The target is a bacterial VapC family toxin, a PIN domain ribonuclease.

Target sequence: MNNIIVVDTDILIDSARSIQVAIDKLESLTNDYSIAISIITKMELIVGCRNKNELQNLEKFLRNYTLIAVNENISHKAVELLINYKLSHGLLIPDAFIAATVISINGYLLSKNQSDYRFINELNLHPYP

Starting design: QEEEDEEDGFFGRDSKRNLEFLKERFKETDSPNAKALYAFLIGLLLAANGKDPEAFLKELFAQ

This is the structural model for those sequences.
């Protein structure tokens, strides 16, 4: 079956800004992956809204898509990642939840921020660019 | 002089240009999965700029 690849917020932003490397990568991945986003990405998009009209349209639009939510196993994994990597590598809470989400579904992560994730041994980090 | 917002949201000031680019990529591919990707990106761009993507996307798929 298809592998799942979780795409982070910065890749989505670059793609919507017509950045060629992001668009070409995402299109190529549609051949071999089911593309997904985490609930953390939805939260980041919500935080980026500037007024109620943007928020209402974003919420309405995203209802058409299934997002990977945080469950108990993902929460425990995120805590574990922070224990292991916060002091040594500065792992941040949103990144810990994204990584925990990807690990828990045995998926891949596509991220612009390779250095923020490459030290996590359990995480399948897809090359980017 | 304060026009509209030319303010940068996540997607910046060139949203009209970016929309046209994504539309062309949608038209150029025959892959249903790639079309779904571009429809998602178009919808995200429209919604993040305060526009309801529903009618636009219905029209896009009707072509």
């Amino acid at each position: 079956m298809n592998n799942i690849i979780v795409v982070d917020t910065d890749i989505l932003i670059d793609s919507a800004r017509s950045i060629q490397v992001a668009i070409d990568k995402l299109e190529s991945l549609t051949n071999d992956y089911s593309i997904a986003i985490s609930i953390i990405t939805k939260m980041e998009l919500i935080v980026g809204c500037r007024n109620k009209n943007e928020l209402q349209n974003l919420e309405k639009f995203l209802r058409n898509y299934t997002l990977i939510a945080v469950n108990e196993n993902i929460s425990h994994k995120a805590v574990e990642l922070l224990i292991n990597y916060k002091l040594s590598h500065g792992l941040l809470i949103p990144d810990a939840f994204i990584a925990a989400t990807v690990i828990s579904i045995n998926g891949y992560l596509l991220s612009k921020n390779q250095s923020d994730y490459r030290f996590i041994n359990e995480l399948n980090l897809h090359p980017y660019p | 002089q304060e026009e509209e917002d030319e303010e940068d949201g996540f997607f910046g000031r060139d949203s009209k240009r970016n929309l046209e680019f994504l539309k062309e990529r949608f038209k150029e591919t025959d892959s249903p999965n790639a079309k779904a990707l571009y429809a998602f990106l178009i919808g995200l761009l429209l919604a993040a700029n305060g526009k309801d993507p529903e009618a636009f996307l219905k029209e896009l798929f009707a072509q």

This 63-residue minibinder has a leading loop and three helices. The loop sets Phe10 and Phe11 against the target around Ile13. Helix 1 runs past target Arg17 to Glu27, helix 2 stretches from target Thr30 across Leu12 and Phe61 to Asn57, and helix 3 meets target Lys60 and Phe61. The structures are computed rather than measured, as is every verdict on whether an edit strengthens, weakens or maintains binding.

## Step 1: Asn18 and Ser31

What does N18D/S31K do to the starting design? The predicted effect is positive. In helix 1, Asp18 keeps the asparagine's hydrogen bond to target Ser18 and its contact with target Arg17, whose positive charge may suit an acid. Loop residue Ser31 had no lasting partner, whereas the longer Lys31 hydrogen-bonds to target Asn31. Binder Leu22 also gains contact with target Ala16, while binder Asn33 loses its bond to the backbone of target Thr30. Either edit could be responsible, and both carry forward in the current lead.

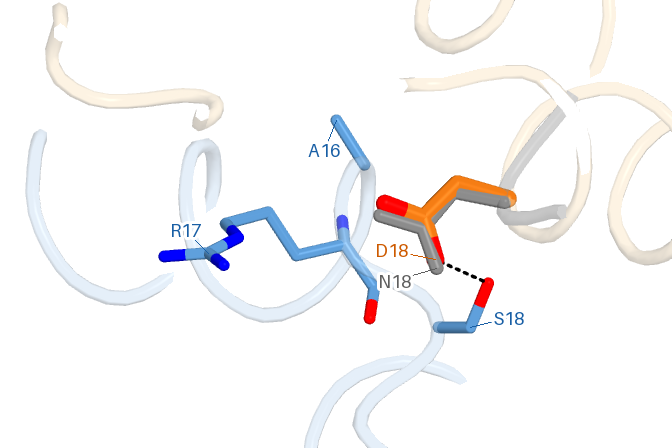
N18D is shown with the old side chain in gray, the new one in orange, and target Ala16, Arg17 and Ser18 in blue. Only one of the repeated predictions is pictured each time, with dashes for its possible hydrogen bonds; the text follows the consensus of the predictions, so the two can differ.

## Step 2: Asn33 and Leu45

How does N33D/L45F, in helix 2, compare with the current lead? Its predicted effect is negative. Residue 33 only grazes target Thr30 in either form. Phe45 rests more fully on target Ala16 than leucine did, but binder Phe11 loses target Leu45. The contacts give no clear cause, though the new acid may be repelled by nearby target Glu27.

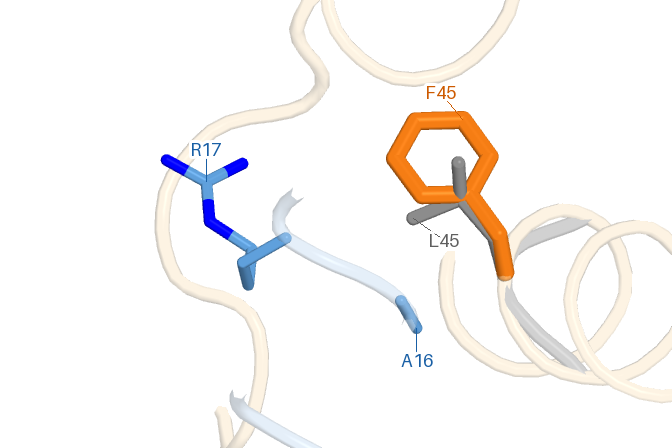
L45F is shown beside target Ala16 and Arg17.

## Step 3: Asn33 and Phe40

What follows from N33S/F40W? The predicted effect is strongly negative, and the binder cannot be placed reliably. In the current lead, Asn33 is peripheral, while Phe40 of helix 2 sits among target Leu12, Phe61, Leu62 and Tyr65. Tryptophan may be too large for that hydrophobic pocket, although the serine's share is unknown.

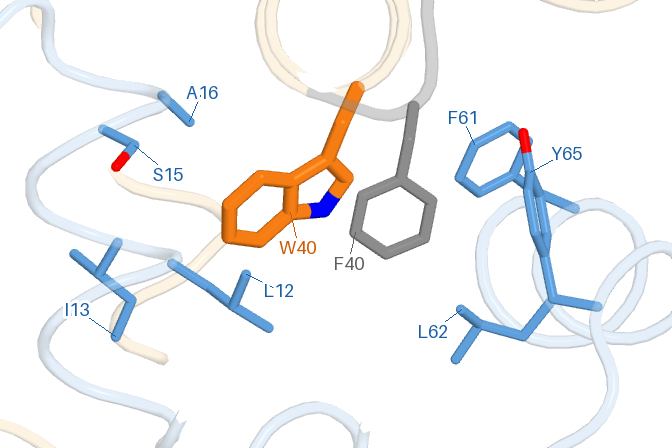
F40W is overlaid on the earlier design's pose, near target Leu12, Phe61, Leu62 and Tyr65.

## Step 4: Phe10 and Ala47

How does F10L/A47G fare? It has a large negative predicted effect. Leu10 retains the loop's contacts with target Ile13 and Gly48 and adds target Leu45. Ala47 lay against target Asn57 and Leu58, which Gly47 merely brushes. Glycine removes a methyl group and tends to loosen helices, making it the likelier culprit.

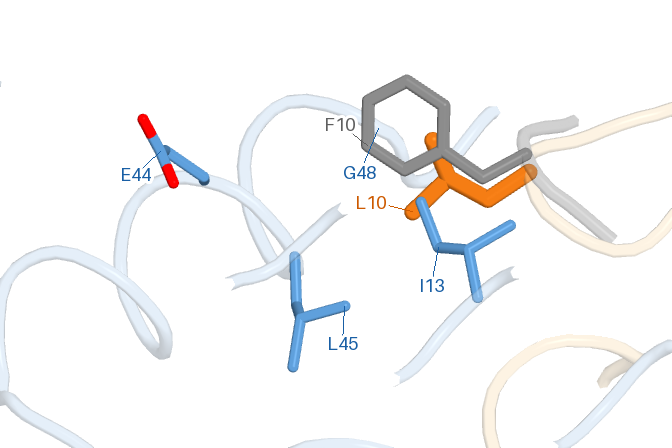
F10L is shown among target Ile13, Glu44, Leu45 and Gly48.

## Step 5: Ala34 and Leu45

What happens with A34V/L45I? The predicted effect is sharply negative, leaving no trustworthy model of the complex. In the current lead, Ala34 sits against target Glu27, and binder Leu45 skims target Ala16. Both replacements branch close to the backbone, which may crowd the interface or strain helix 2.

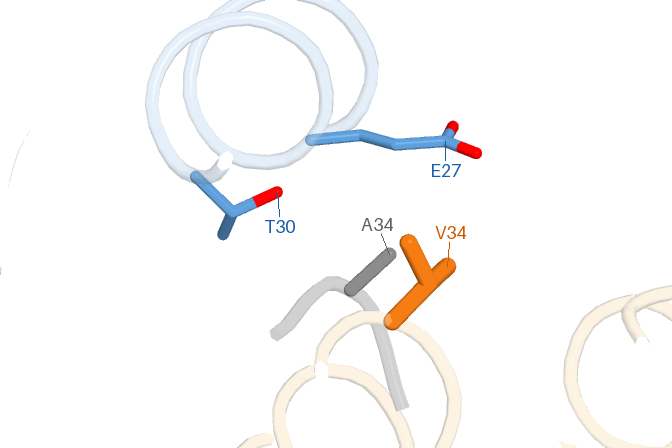
A34V is shown next to target Glu27 and Thr30.

## Step 6: Phe11 and Leu44

What comes of two larger side chains, F11W/L44F? Their predicted effect is heavily negative. Loop residue Phe11 covered target Ile13, Ala16 and Leu45, but Trp11 moves to target Gly48 and Arg50, hydrogen-bonding to the glycine's backbone. In helix 2, Phe44 turns leucine's light contacts into close ones with target Leu12, Leu45 and Phe61, and also reaches Ile13 and Ala16. It thus occupies surface that Phe11 held, suggesting that the two rings compete for space.

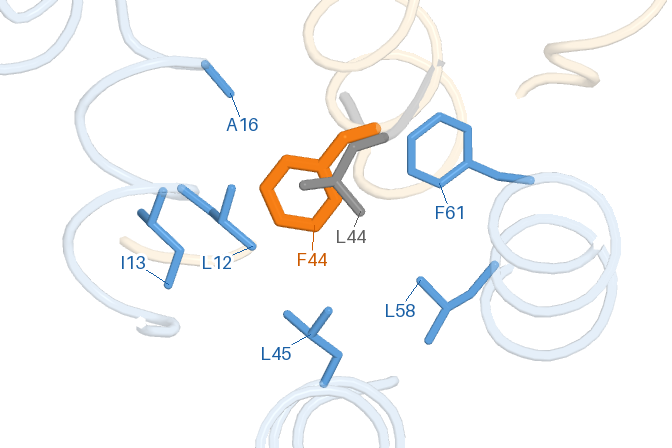
L44F is shown with target Leu12, Ile13, Ala16, Leu45, Leu58 and Phe61.

## Step 7: Leu22 and Ala34

Where does L22F/A34I leave the design? The predicted effect is very negative, and its placement becomes uncertain. Leu22 of helix 1 had touched target Ala16, and Ala34 had touched target Glu27. A second branched residue at 34 hints at limited room there, but Phe22 could also contribute.

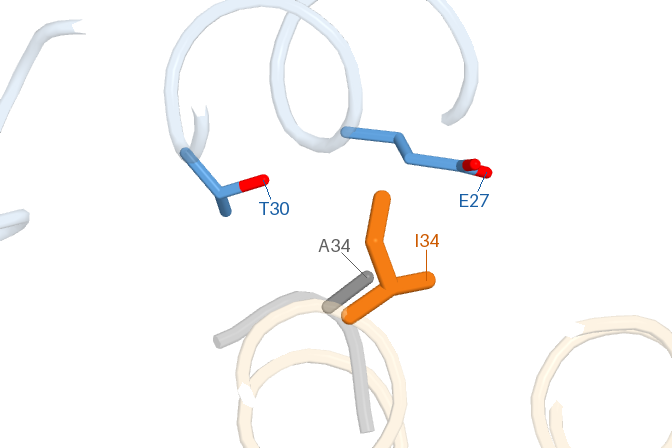
A34I is superimposed on the earlier design's pose, beside target Glu27 and Thr30.

## Step 8: Lys31 and Ala34

What is the result of K31S/A34F? Here the predicted effect is strongly negative, with no dependable binding arrangement. Ser31 gives up the lysine that bonded to target Asn31. Yet the starting design had a defined interface with that serine, so the likelier problem is a bulky ring where Ala34 met target Glu27.

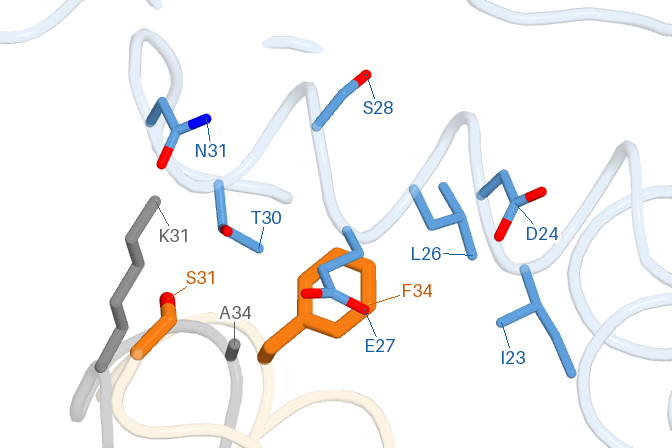
K31S/A34F is laid onto the earlier design's pose, near target Glu27, Thr30 and Asn31.

## Step 9: Phe10 and Pro53

How does F10V/P53Y measure up? The predicted effect is about neutral, so the current lead stays. Val10 still reaches target Ile13 and Gly48. In helix 3, Tyr53 keeps proline's contact with target Phe61, bonds to its backbone and also meets target Lys60. However, binder Asp52 loses its salt bridge to Lys60, and binder Phe40 loses target Leu62. Gains and losses may cancel. Position 10 appears to tolerate a smaller residue, adding to the suspicion of Gly47 in step 4.

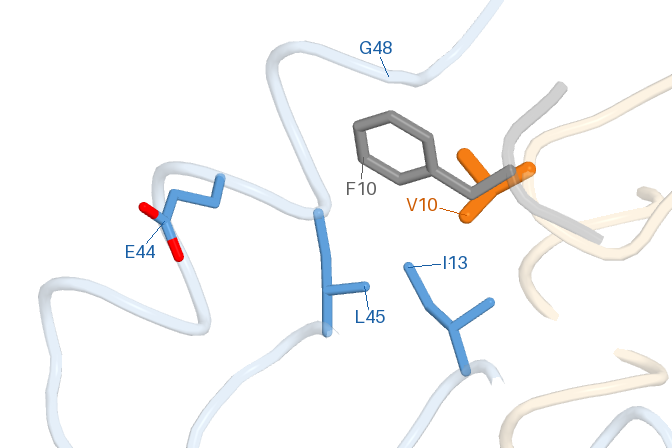
F10V is shown among target Ile13, Glu44, Leu45 and Gly48.

## Step 10: Leu37 and Tyr38

What does L37Y/Y38F do in helix 2? A large negative effect is predicted. Leu37 lay across target Leu26, Glu27 and Thr30. Tyr37 keeps only Leu26 of these, instead reaching target Ile35 and hydrogen-bonding to target Ser15. Phe38 still touches target Ile23 and Glu27 but lacks the hydroxyl that bonded to Glu27. Both edits loosen the hold on that glutamate, a plausible reason for the decline.

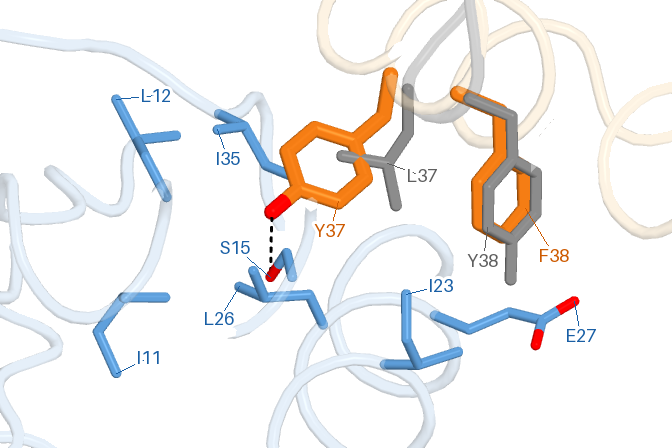
L37Y/Y38F is shown with target Ser15, Ile23, Leu26, Glu27 and Ile35.

## Step 11: Ala34 and Leu41

How does A34G/L41Q turn out? The predicted effect is steeply negative, and the binder shifts on the target. Gly34 scarcely reaches target Glu27. Leu41 rested on target Ser15, whereas the polar Gln41 moves to target Ala16 and Ser18 and hydrogen-bonds to the latter. Binder Asp18 loses its own bond to Ser18, and binder Phe11 leaves target Ile13. The new bond seems to come at the expense of established contacts, and glycine may also weaken helix 2.

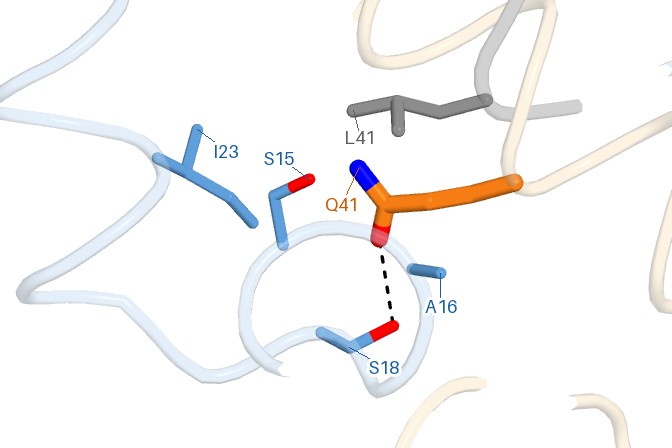
L41Q is shown with the old binder laid onto the new pose, near target Ser15, Ala16, Ser18 and Ile23.

## Step 12: Phe40 and Lys51

What do F40R/K51M bring? The predicted effect is severely negative, and no convincing complex emerges. Loop residue Lys51 had only a faint contact with target Asn57. Arg40 is the stronger suspect, since it would put a charge into the hydrophobic pocket around target Leu12 and Phe61.

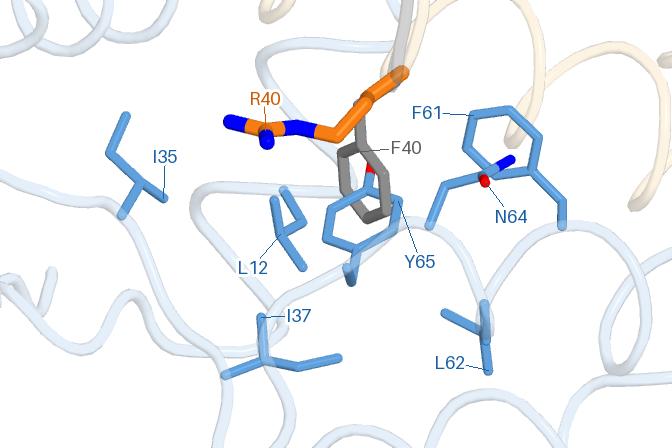
F40R is shown with target Leu12, Phe61, Leu62 and Tyr65.

## Step 13: Asn49 and Lys51

What about N49L/K51Q? This pair's predicted effect is negative. At the end of helix 2, Asn49 hydrogen-bonded to target Arg50. Leucine's side chain cannot do so and finds no other partner. Gln51 grazes target Asn57 just as lysine did, so the lost bond is the simplest explanation.

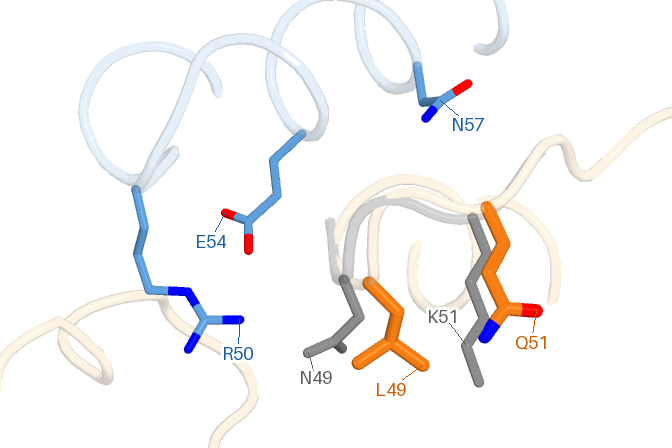
N49L/K51Q is shown near target Arg50, Glu54 and Asn57.

## Step 14: Ala39 and Pro53

How does A39L/P53V compare? The predicted effect comes out negative. In helix 2, Leu39 stays at the fringe of target Phe61 and brushes target Tyr65, while Val53 touches Phe61 as proline did. Binder Asp52 loses its salt bridge to target Lys60. That also happened in the neutral step 9, so the loss may matter here because valine lacks tyrosine's compensating contacts.

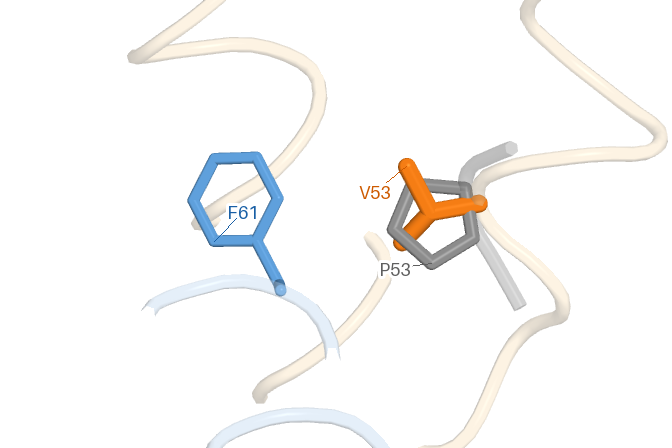
P53V is shown against target Phe61.

## Step 15: Leu19 and Leu22

What does L19I/L22H do in helix 1? Its predicted effect is positive. Residue 19 has no persistent target contact before or after. Leu22 touched only target Ala16, while His22 also reaches target Ile23 and hydrogen-bonds to the backbone of target Ser15 and Ala16. Binder Leu41 and Leu45 settle onto Ala16 too. A ring that offers both packing and polar atoms plausibly explains the gain, though an indirect role for Ile19 remains possible. Both edits join the current lead.

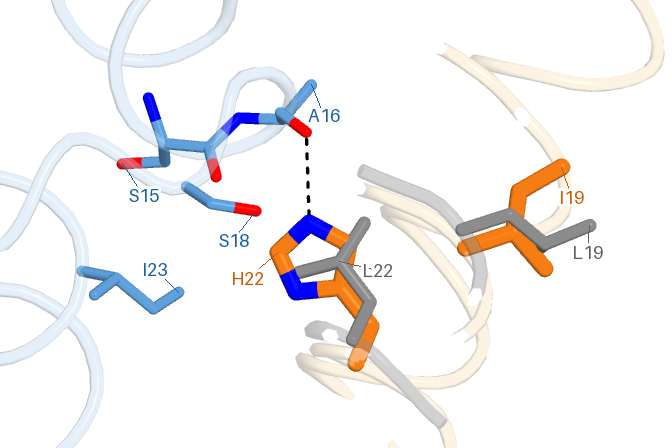
L19I/L22H is shown with target Ser15, Ala16, Ser18 and Ile23.

## Step 16: Leu44 and Leu45

What do the smaller side chains of L44A/L45S yield? The predicted effect is deeply negative, and the binder's position is unresolved. In the current lead, Leu44 lightly touches target Leu45, Leu58 and Phe61, while binder Leu45 rests on target Ala16. Trimming both probably removes hydrophobic bulk that supports the interface or the binder's own fold.

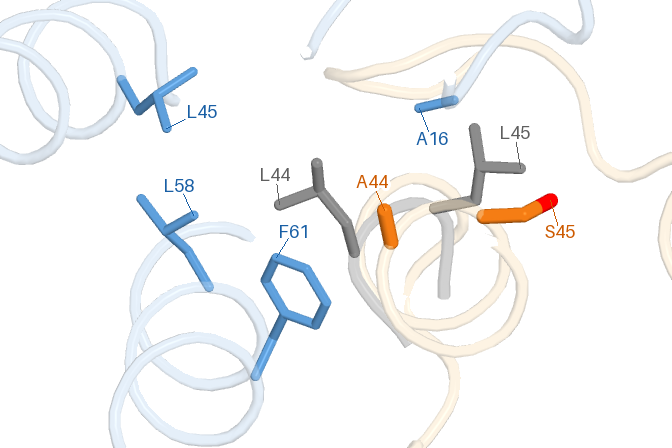
L44A/L45S is shown near target Ala16, Leu45, Leu58 and Phe61.

## What the target wants

The best design is that of step 15, carrying N18D/L19I/L22H/S31K. Its predicted binding is far better than the starting design's, and its interface is modelled with confidence.

Final design: QEEEDEEDGFFGRDSKRDIEFHKERFKETDKPNAKALYAFLIGLLLAANGKDPEAFLKELFAQ

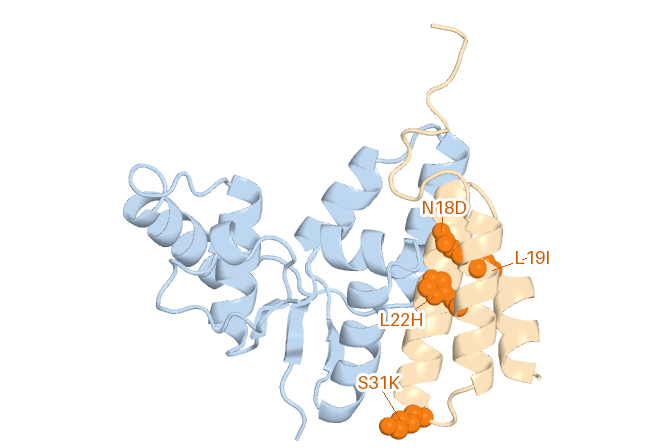
The whole final complex is shown with the target in pale blue, the binder in pale orange, and side chains that differ from the start as orange spheres.

Because the edits came in pairs, each position's preference is an inference. The predictions favor a hydrophobic center: binder Phe40 among target Leu12, Phe61, Leu62 and Tyr65, Phe11 over target Ile13 and Ala16, and leucines at binder positions 37, 41, 44 and 45. Position 10 appears to accept a smaller hydrophobic residue, while alanine suits 34 and 47.

Around that center, they favor well-placed polar groups. Binder His22 meets the target backbone at Ser15 and Ala16, Asp18 bonds to target Ser18, and Lys31 to target Asn31. Binder Tyr38 and Arg25 hold target Glu27, Asn49 holds target Arg50, and Asp52 pairs with target Lys60.

The predictions argue against extra bulk at 34, tryptophan or a charge at 40, glycines in helix 2, and enlarging 11 and 44 together. They also disfavor new contacts that displace established ones.